Side-chain replacements in an antibody Fv against an HTH-like domain

The target was an HTH-like domain-containing protein from Pseudomonadota.

Target sequence: MAITTTLASIGEALEKSPRNGYVAELHLQVIKHHNALQNVTGKEFCEGLGIGTSFGTEFAKMKKIAPRLIQAGLDVDKL

Starting Fv, numbered sequentially along each chain: VH: QVQLVQSGAELKKPGSSVKVSCKASGYIFLVQAMNWVKQAPGQGLEWIGRIRIVTDDIHYNQDFKDKATLTVDKSTNTAYMELSSLRSEDTAVYYCARLRDRSLQDWGQGTLVTVSS VL: DIQMTQSPSTLSASVGDRVTITCKASENIDYTLSWYQQKPGKAPKLLIYGASNLQTGVPSRFSGSGSGTDFTLTISSLQPDDFATYYCGQYDYFRFTFGQGTKVEVK

The two are predicted to dock like this:
């Protein structure tokens, strides 16, 4: 999967999110796409997406928890 | 250094069309939506639409749905806006602008399109 | 559609004055409000995003406040470079909507 397409879909999802649900949507999108984002740094993610680099911490956190959530039964395709 | 460089001024006759270009550099062009804004002489800003081609996210302001067509050339990182069936009220400066964090953070220099008989 | 109403439409001020421009949204937009500056013959320039966040390179005399429906742009001490037209704007994915503008001119 081309990383450009993944980042663009995440950006669109963030723009569609409720105004007060932006960070929640960011978390869900990183978990949903964690496989495609495996080799992407928080800095690359934020710069590519055009969001504040302070979200790099949220990116790293969600990438860390995603495998355990999936192992526990989370279906990322339903996110 | 994000840069949006637009094509030069155009003088057009009523009924013709014009295609304005916006060449982007300094960011991942295809990830972030390109937006277009109209400013008629002495008037405010009016959003025309946006395009994010890799997700087929093309959305128009209803007022421009039958007037403007937005396209992208991926190989040259260039966005285009074509205006059809030009009329005198289409005389304006047209800007491209990059959307980031729900705001238009970077703007092209503007392209004056003049429609006169 | 969300409507953005600025006031005043025109404001006369002197260098050193404190300038306040307001923007009212027709419905709750939380904090998703941006402010732009435009000088004659130039493209608009982003000043503030998210109601109160100063864009990089913008002087600290500019500030924004508000949430919900009522927003304010403040210039604490007007400089010669600040005579321009100011626009507020909001984006809800479906439409980008601008206020009608506030022209700040020499008194």
């Amino acid at each position: 999967m081309a990383i450009t397409t993944t980042l663009a879909s995440i950006g669109e999802a963030l723009e569609k999110s409720p105004r007060n649900g932006y960070v929640a949507e960011l978390h869900l999108q990183v978990i949903k796409h964690h496989n495609a984002l495996q080799n992407v740094t928080g800095k690359e993610f934020c710069e590519g997406l055009g969001i504040g680099t302070s979200f790099g911490t949220e990116f790293a956190k969600m990438k860390k928890i995603a495998p355990r959530l999936i192992q526990a039964g989370l279906d990322v395709d339903k996110l | 250094q994000v840069q949006l460089v637009q094509s030069g001024a155009e003088l057009k006759k009523p009924g013709s069309s014009v295609k304005v270009s916006c060449k982007a550099s300094g960011y991942i062009f295809l990830v972030q939506a390109m937006n277009w804004v109209k400013q008629a002489p002495g008037q405010g800003l009016e959003w025309i639409g946006r395009i994010r081609i890799v997700t087929d996210d093309i959305h128009y302001n209803q007022d421009f749905k039958d007037k403007a067509t937005l396209t992208v050339d991926k190989s040259t990182n260039t966005a285009y806006m074509e205006l059809s069936s030009l009329r005198s009220e289409d005389t304006a400066v047209y800007y491209c602008a990059r959307l980031r964090d729900r705001s238009l953070q970077d703007w092209g220099q503007g392209t004056l399109v003049t429609v006169s008989s | 559609d969300i409507q953005m109403t600025q006031s005043p439409s025109t404001l006369s001020a002197s260098v050193g004055d404190r300038v306040t421009i307001t923007c009212k949204a027709s419905e709750n937009i939380d904090y998703t409000l941006s402010w732009y500056q435009q000088k004659p013959g130039k493209a608009p320039k982003l000043l503030i995003y998210g109601a109160s966040n100063l864009q990089t390179g913008v002087p600290s005399r500019f500030s924004g406040s508000g949430s919900g429906t009522d927003f304010t742009l403040t210039i604490s001490s007007l400089q010669p470079d600040d005579f321009a037209t100011y626009y507020c704007g909001q984006y809800d994915y479906f439409r980008f909507t601008f206020g009608q503008g506030t022209k700040v001119e020499v008194k």

All structures and binding outcomes here were predicted by computer, and none was measured.

The first variant was heavy I28->N + light Y93->Q. Heavy I28 had rested against target G48, while light Y93 had hydrogen-bonded to target E12 and lain along E15 and K16. The pair improved predicted binding and became the parent. N28 still met G48, Q93 hydrogen-bonded to the K16 backbone, and heavy R50 gained salt bridges to E12 and E15. Better charge pairing may have helped, though neither replacement could be credited alone.

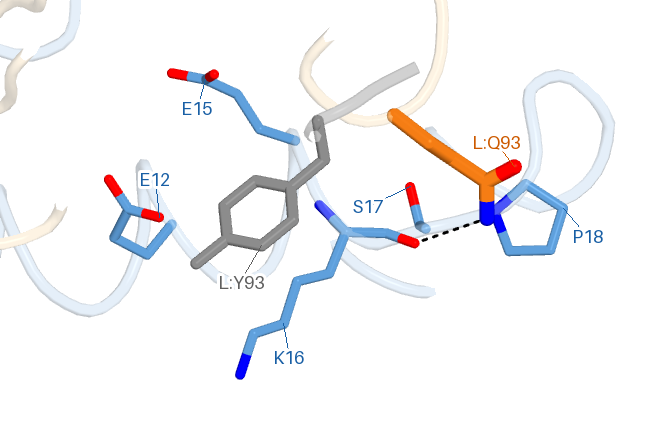
Light Y93->Q near target E12, E15 and K16, with the old side chain gray, the new one orange and target residues blue. Dashes in these pictures mark polar contacts in a single prediction; some don't hold up in repeat predictions, and the text doesn't count them.

In heavy Q32->N + light Q93->E, the heavy glutamine had hydrogen-bonded to the backbone of target E47 and G48, and the light one to that of K16. This variant was predicted to engage the target far less strongly than the parent did, and was dropped. It could not be placed reliably on the target. Asparagine may have been too short, or glutamate repelled by target E12 and E15.

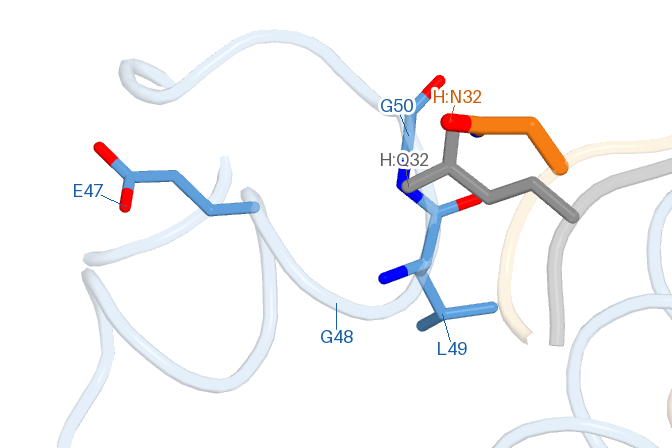
Heavy Q32->N laid onto the parent's pose, beside target E47 to G50.

Light Y91->F + light Q93->R changed a tyrosine that had hydrogen-bonded to target E15, along with the glutamine at the K16 backbone. For predicted binding, the pair was highly beneficial, and it was carried forward. F91 kept the ring against E15 without the hydroxyl, R93 stretched along target K16, S17 and P18, and light F94 gained a backbone hydrogen bond with E15. The loop seemed to fit the end of this target helix better.

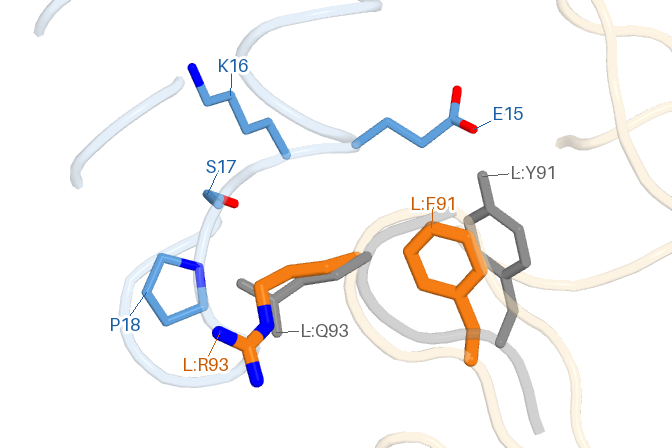
Light Q93->R and light Y91->F with target E15 to P18.

Light F91->A removed the ring that lay against target E15. In the prediction, the variant underperformed the parent, so F91 stayed. Alanine only grazed target R19, heavy L99 lost touch with E15, and heavy R102 lost its hydrogen bond to the R19 backbone. The ring probably supported the neighboring heavy loop as well as covering E15.

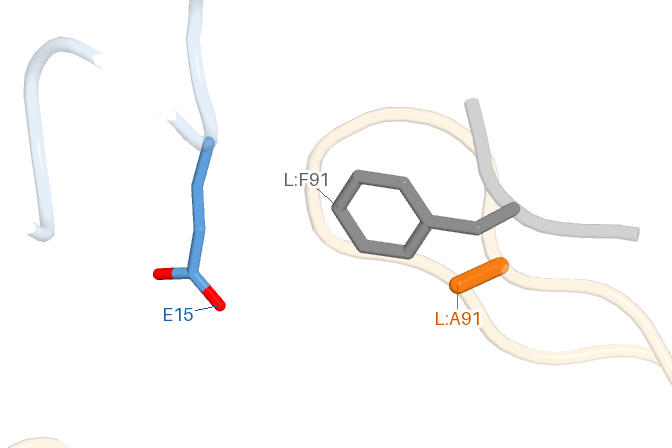
Light F91->A beside target E15.

Next came heavy R102->H + light F94->I. R102 had hydrogen-bonded to the target R19 backbone and leaned on Y22, while F94 had covered target E15 and K16. The pair greatly weakened predicted binding and was discarded. No dependable complex emerged, leaving the cause uncertain, although histidine lacks arginine's reach and isoleucine lacks phenylalanine's flat face.

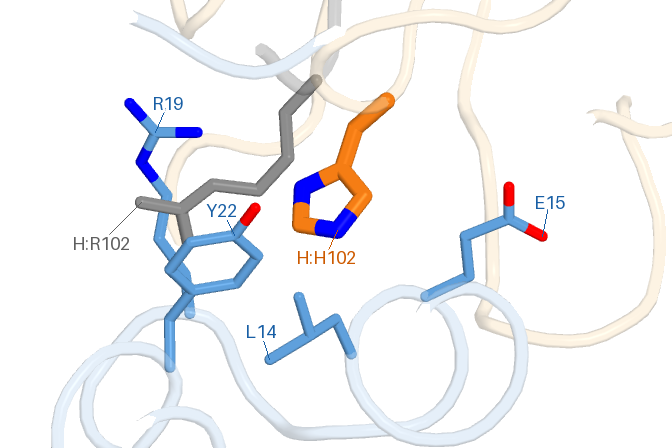
Heavy R102->H among target L14, E15, R19 and Y22.

In heavy L99->V + heavy R100->K, the leucine had touched target E15, and the arginine had lain over G50 and I51, hydrogen-bonding to the I51 backbone. The variant was expected to engage the target about as strongly as the parent, which was retained. Valine fell short of E15, lysine touched only G50, and heavy R50 and R52 lost their salt bridges to E12. New contacts from heavy V31 to target G48 and L49 may have compensated.

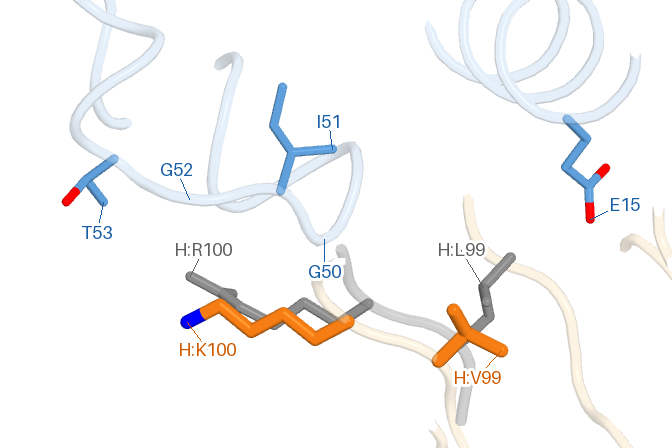
Heavy R100->K and heavy L99->V with target E15 and G50 to T53.

Heavy D101->S + light F91->Y altered the ring at target E15 and an aspartate that had touched target I51 and hydrogen-bonded to the backbone of G50 and G52. For modelled binding, this was severely detrimental, and the parent stood. Serine kept the hydrogen bonds but lost the I51 contact. Tyrosine again bonded to E15, yet heavy L99 lost that residue and heavy R102 released the R19 backbone. The hydroxyl may have disturbed its neighbors, but the serine could also have been responsible.

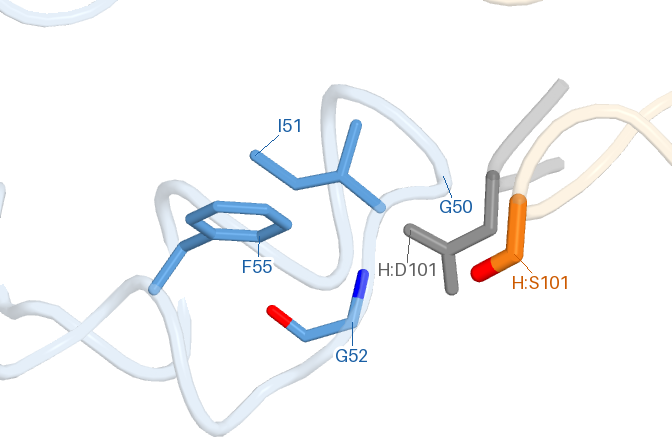
Heavy D101->S near target G50, I51, G52 and F55.

The following variant was heavy R52->M + light T32->S. R52 had lain along target A8 and G11 and formed salt bridges with E12 and E15, while T32 had hydrogen-bonded to target R19. The variant fell far below the parent in predicted binding and was set aside. Its position on the target was unresolved. Losing a positive charge beside the glutamates was a plausible cause, though the serine's share was unknown.

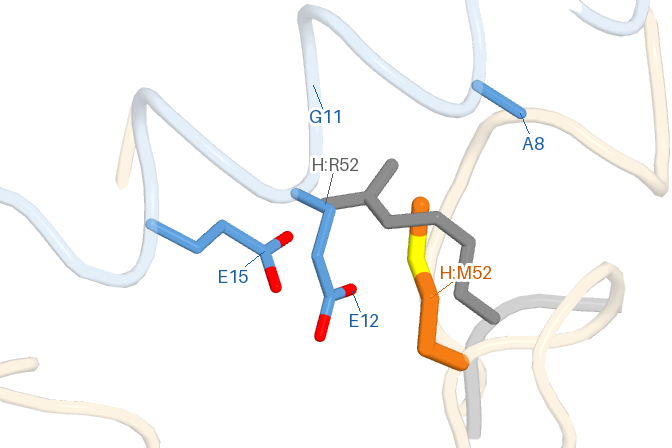
Heavy R52->M with target A8, G11, E12 and E15.

Light F91->W enlarged the ring against target E15. It sharply weakened predicted binding and was not kept. Tryptophan still touched E15, and its backbone hydrogen-bonded to target R19, but heavy R50 lost its salt bridge to E12 and heavy R52 its hydrogen bond to the G11 backbone. Taken with the alanine result, this suggested a space suited to phenylalanine, where extra bulk shifted other contacts.

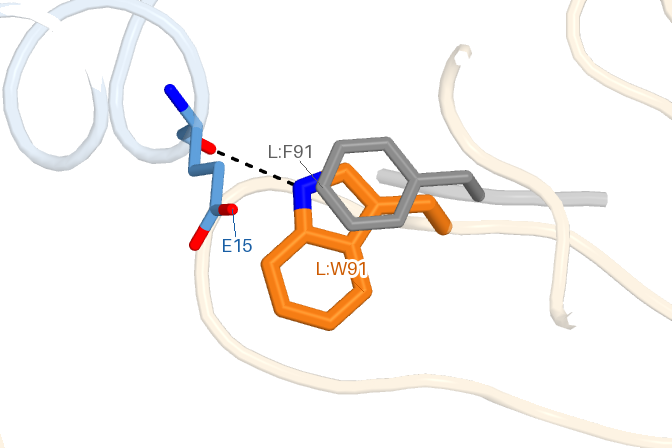
Light F91->W beside target E15.

Light I29->S replaced a residue that had pressed against target R19 and hydrogen-bonded to it through the backbone. This variant was computed to engage the target more strongly than the parent did, and took its place. Serine hardly met R19, which lost hydrogen bonds to light T32 and Q90 and bonded to light N28 instead. A smaller side chain may have let the arginine settle more comfortably, but the contacts did not clearly explain the gain.

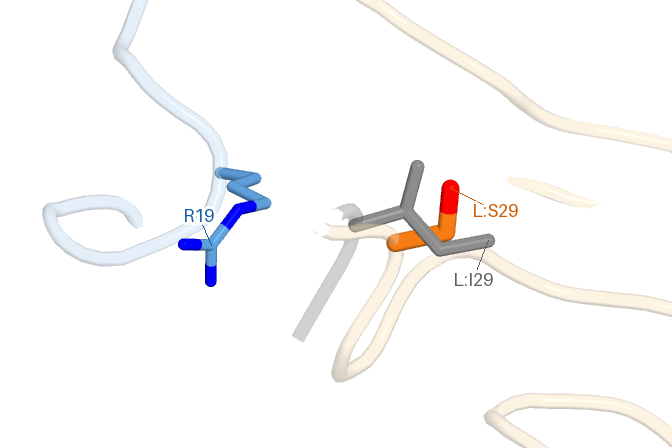
Light I29->S beside target R19.

Heavy L99->K + heavy R100->Y changed the leucine touching target E15 and the arginine covering G50 and I51. The combination was beneficial for predicted binding and became the parent. K99 added a salt bridge to its contact with E15, while Y100 kept the hydrogen bond to the I51 backbone and extended over G52. Lysine suits an acidic partner, and a flat ring can lie close to glycines, so either or both may have contributed.

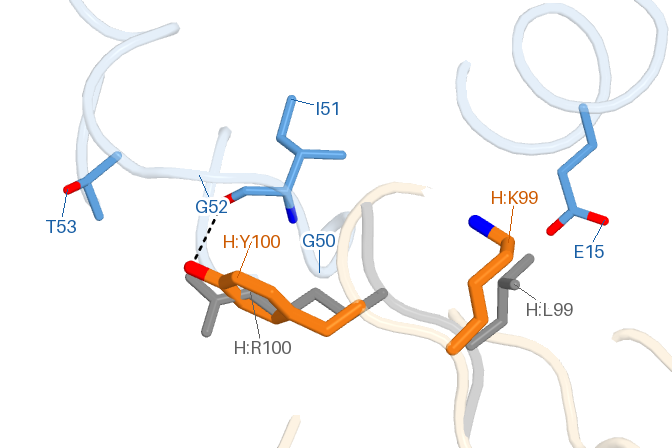
Heavy R100->Y and heavy L99->K with target E15 and G50 to T53.

In heavy D57->Y + light F94->I, the aspartate had sat against the like-charged target E12, and the phenylalanine had spanned E12, E15 and K16. The modelled variant underperformed the parent and was dropped. Y57 touched E12 without the charge conflict. I94 kept the backbone hydrogen bond with E15 but no longer reached E12, and target R19 moved from light N28 to light E27 and D92. Any relief from repulsion was apparently outweighed, perhaps by the loss of the light-chain ring.

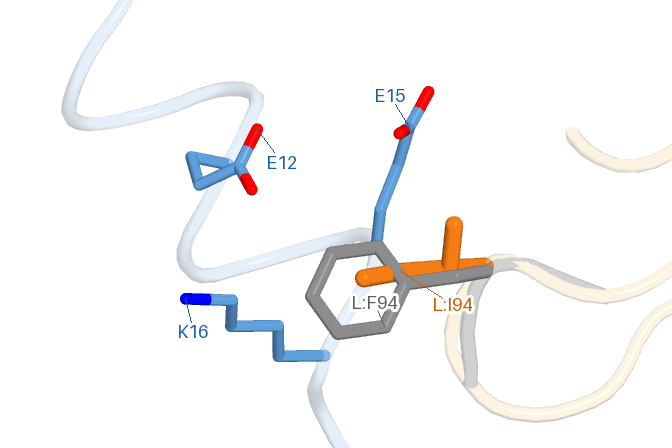
Light F94->I with target E12, E15 and K16.

Heavy D101->M replaced the aspartate that touched target I51 and hydrogen-bonded to the backbone of G50 and G52. It weakened predicted binding, so D101 remained. Methionine kept the backbone bond with G50 and touched I51 and G52, but could not reproduce the hydrogen bond to G52. Heavy Y100 also lost its G52 contact and its bond to I51. A short polar side chain seemed to suit this exposed backbone better than a long hydrophobic one.

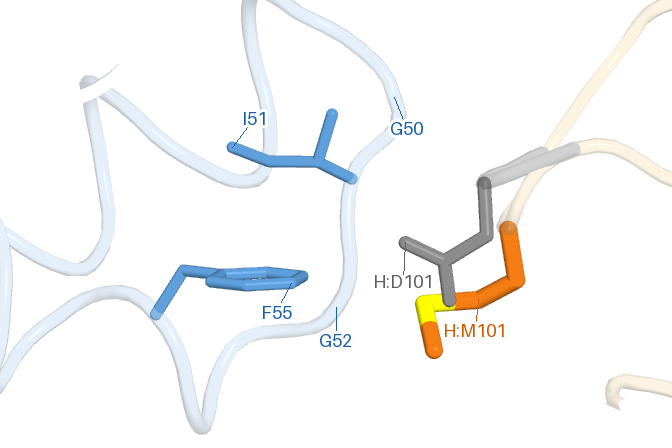
Heavy D101->M near target G50, I51, G52 and F55.

Heavy N28->T + heavy R52->S changed the asparagine at target G48 and the arginine paired with E12 and E15. The variant was predicted to engage the target much less strongly than the parent did, and was discarded. Threonine made no lasting contact, and serine only brushed E12. Heavy R50 also lost its salt bridge to E12, and heavy K99 its bridge to E15. R52 probably helped organize this charged cluster, although it was not replaced alone.

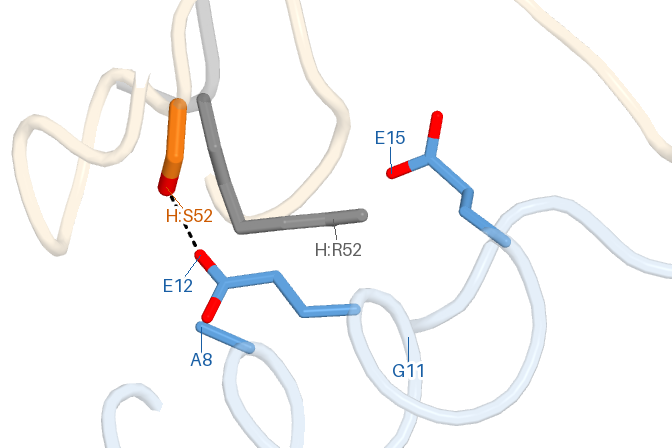
Heavy R52->S with target A8, G11, E12 and E15.

Heavy A33->M + light D30->E lengthened residues that had only skimmed target E15 and R19, respectively. For computed binding, the pair was strongly detrimental, and the parent was kept. Methionine reached E15, but heavy K99 no longer rested against it and heavy R52 lost contact with A8. Light E30 found no stable partner. The methionine may have crowded a site that was already well filled.

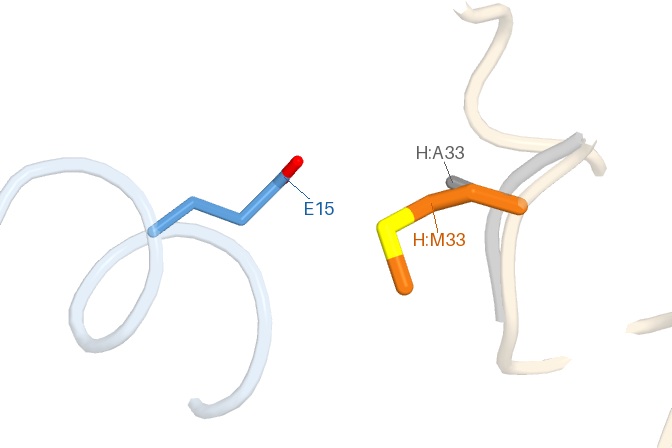
Heavy A33->M beside target E15.

In heavy V31->L + light F94->Q, the valine had nestled among target T4, L7, G48 and L49, and the phenylalanine had covered E12, E15 and K16. The variant greatly underperformed the parent in the prediction and was not adopted. Leucine lost L49, heavy N28 and Q32 lost interactions with G48, and light Q94 missed E12. The longer leucine may have pushed its loop away, though the missing ring could also have mattered.

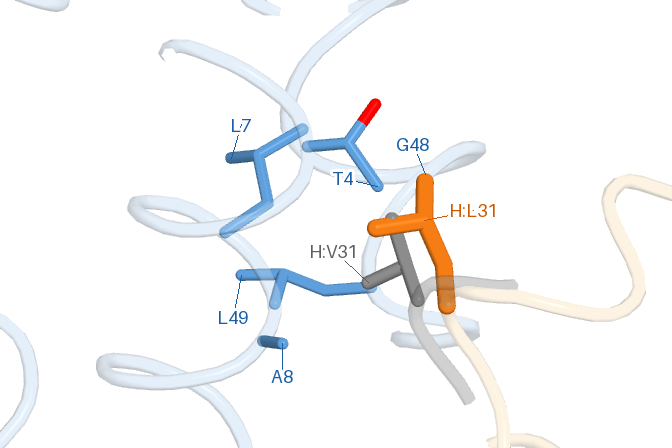
Heavy V31->L among target T4, L7, A8, G48 and L49.

Heavy T55->L + heavy D57->M replaced a threonine in faint contact with target A8 and the aspartate beside E12. The pair had essentially no effect on predicted binding, and the parent stayed. Leucine reached target T5 and A8, and methionine touched E12 without repulsion, but light F94 lost its E12 contact. Added hydrophobic contact here seemed to bring no net benefit.

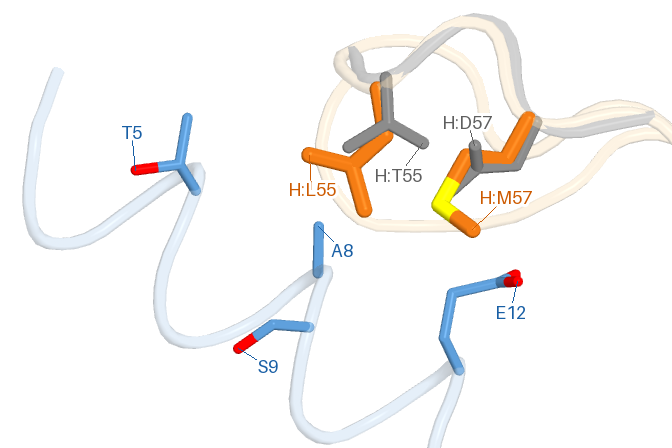
Heavy T55->L and heavy D57->M with target T5, A8, S9 and E12.

The best design combined heavy I28->N + heavy L99->K + heavy R100->Y + light I29->S + light Y91->F + light Y93->R. It was predicted to bind far better than the starting Fv, with a confidently modelled interface.

Its sequence was: VH: QVQLVQSGAELKKPGSSVKVSCKASGYNFLVQAMNWVKQAPGQGLEWIGRIRIVTDDIHYNQDFKDKATLTVDKSTNTAYMELSSLRSEDTAVYYCARKYDRSLQDWGQGTLVTVSS VL: DIQMTQSPSTLSASVGDRVTITCKASENSDYTLSWYQQKPGKAPKLLIYGASNLQTGVPSRFSGSGSGTDFTLTISSLQPDDFATYYCGQFDRFRFTFGQGTKVEVK

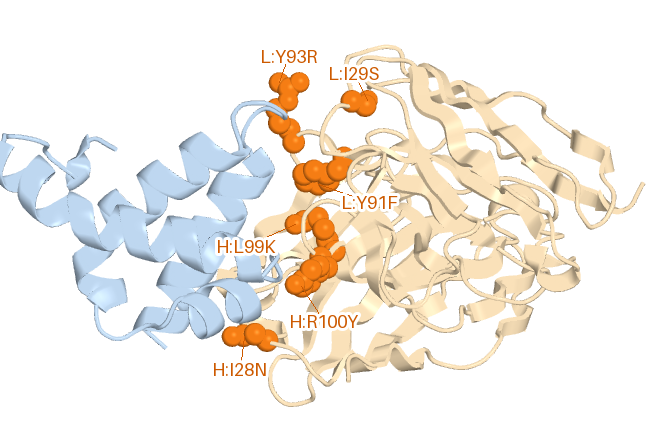
The final complex, with the target pale blue, the binder pale orange and side chains that differ from the start as orange spheres.

The predictions favored positive charge facing target E12 and E15, supplied by heavy R50, R52 and K99, with phenylalanines at light 91 and 94 alongside. At light 91, both alanine and tryptophan were unfavorable. Along target K16 to Y22, the preferred design used long arginines at light 93 and heavy 102, and a small serine at light 29, with light N28 bonding to target R19.

At target E47 to G52, the predictions favored hydrogen bonds to the backbone from heavy Q32, Y100 and D101, with the tyrosine lying over the glycine-rich loop and a compact heavy V31 against target T4, L7 and L49. They argued against methionine at heavy 101 and, less certainly because the replacements were paired, against removing heavy R52, R102 or light F94, shortening heavy Q32, placing an acid at light 93, or enlarging heavy 31 or 33. Overall, they favored matched charge and well-fitted side chains over added bulk.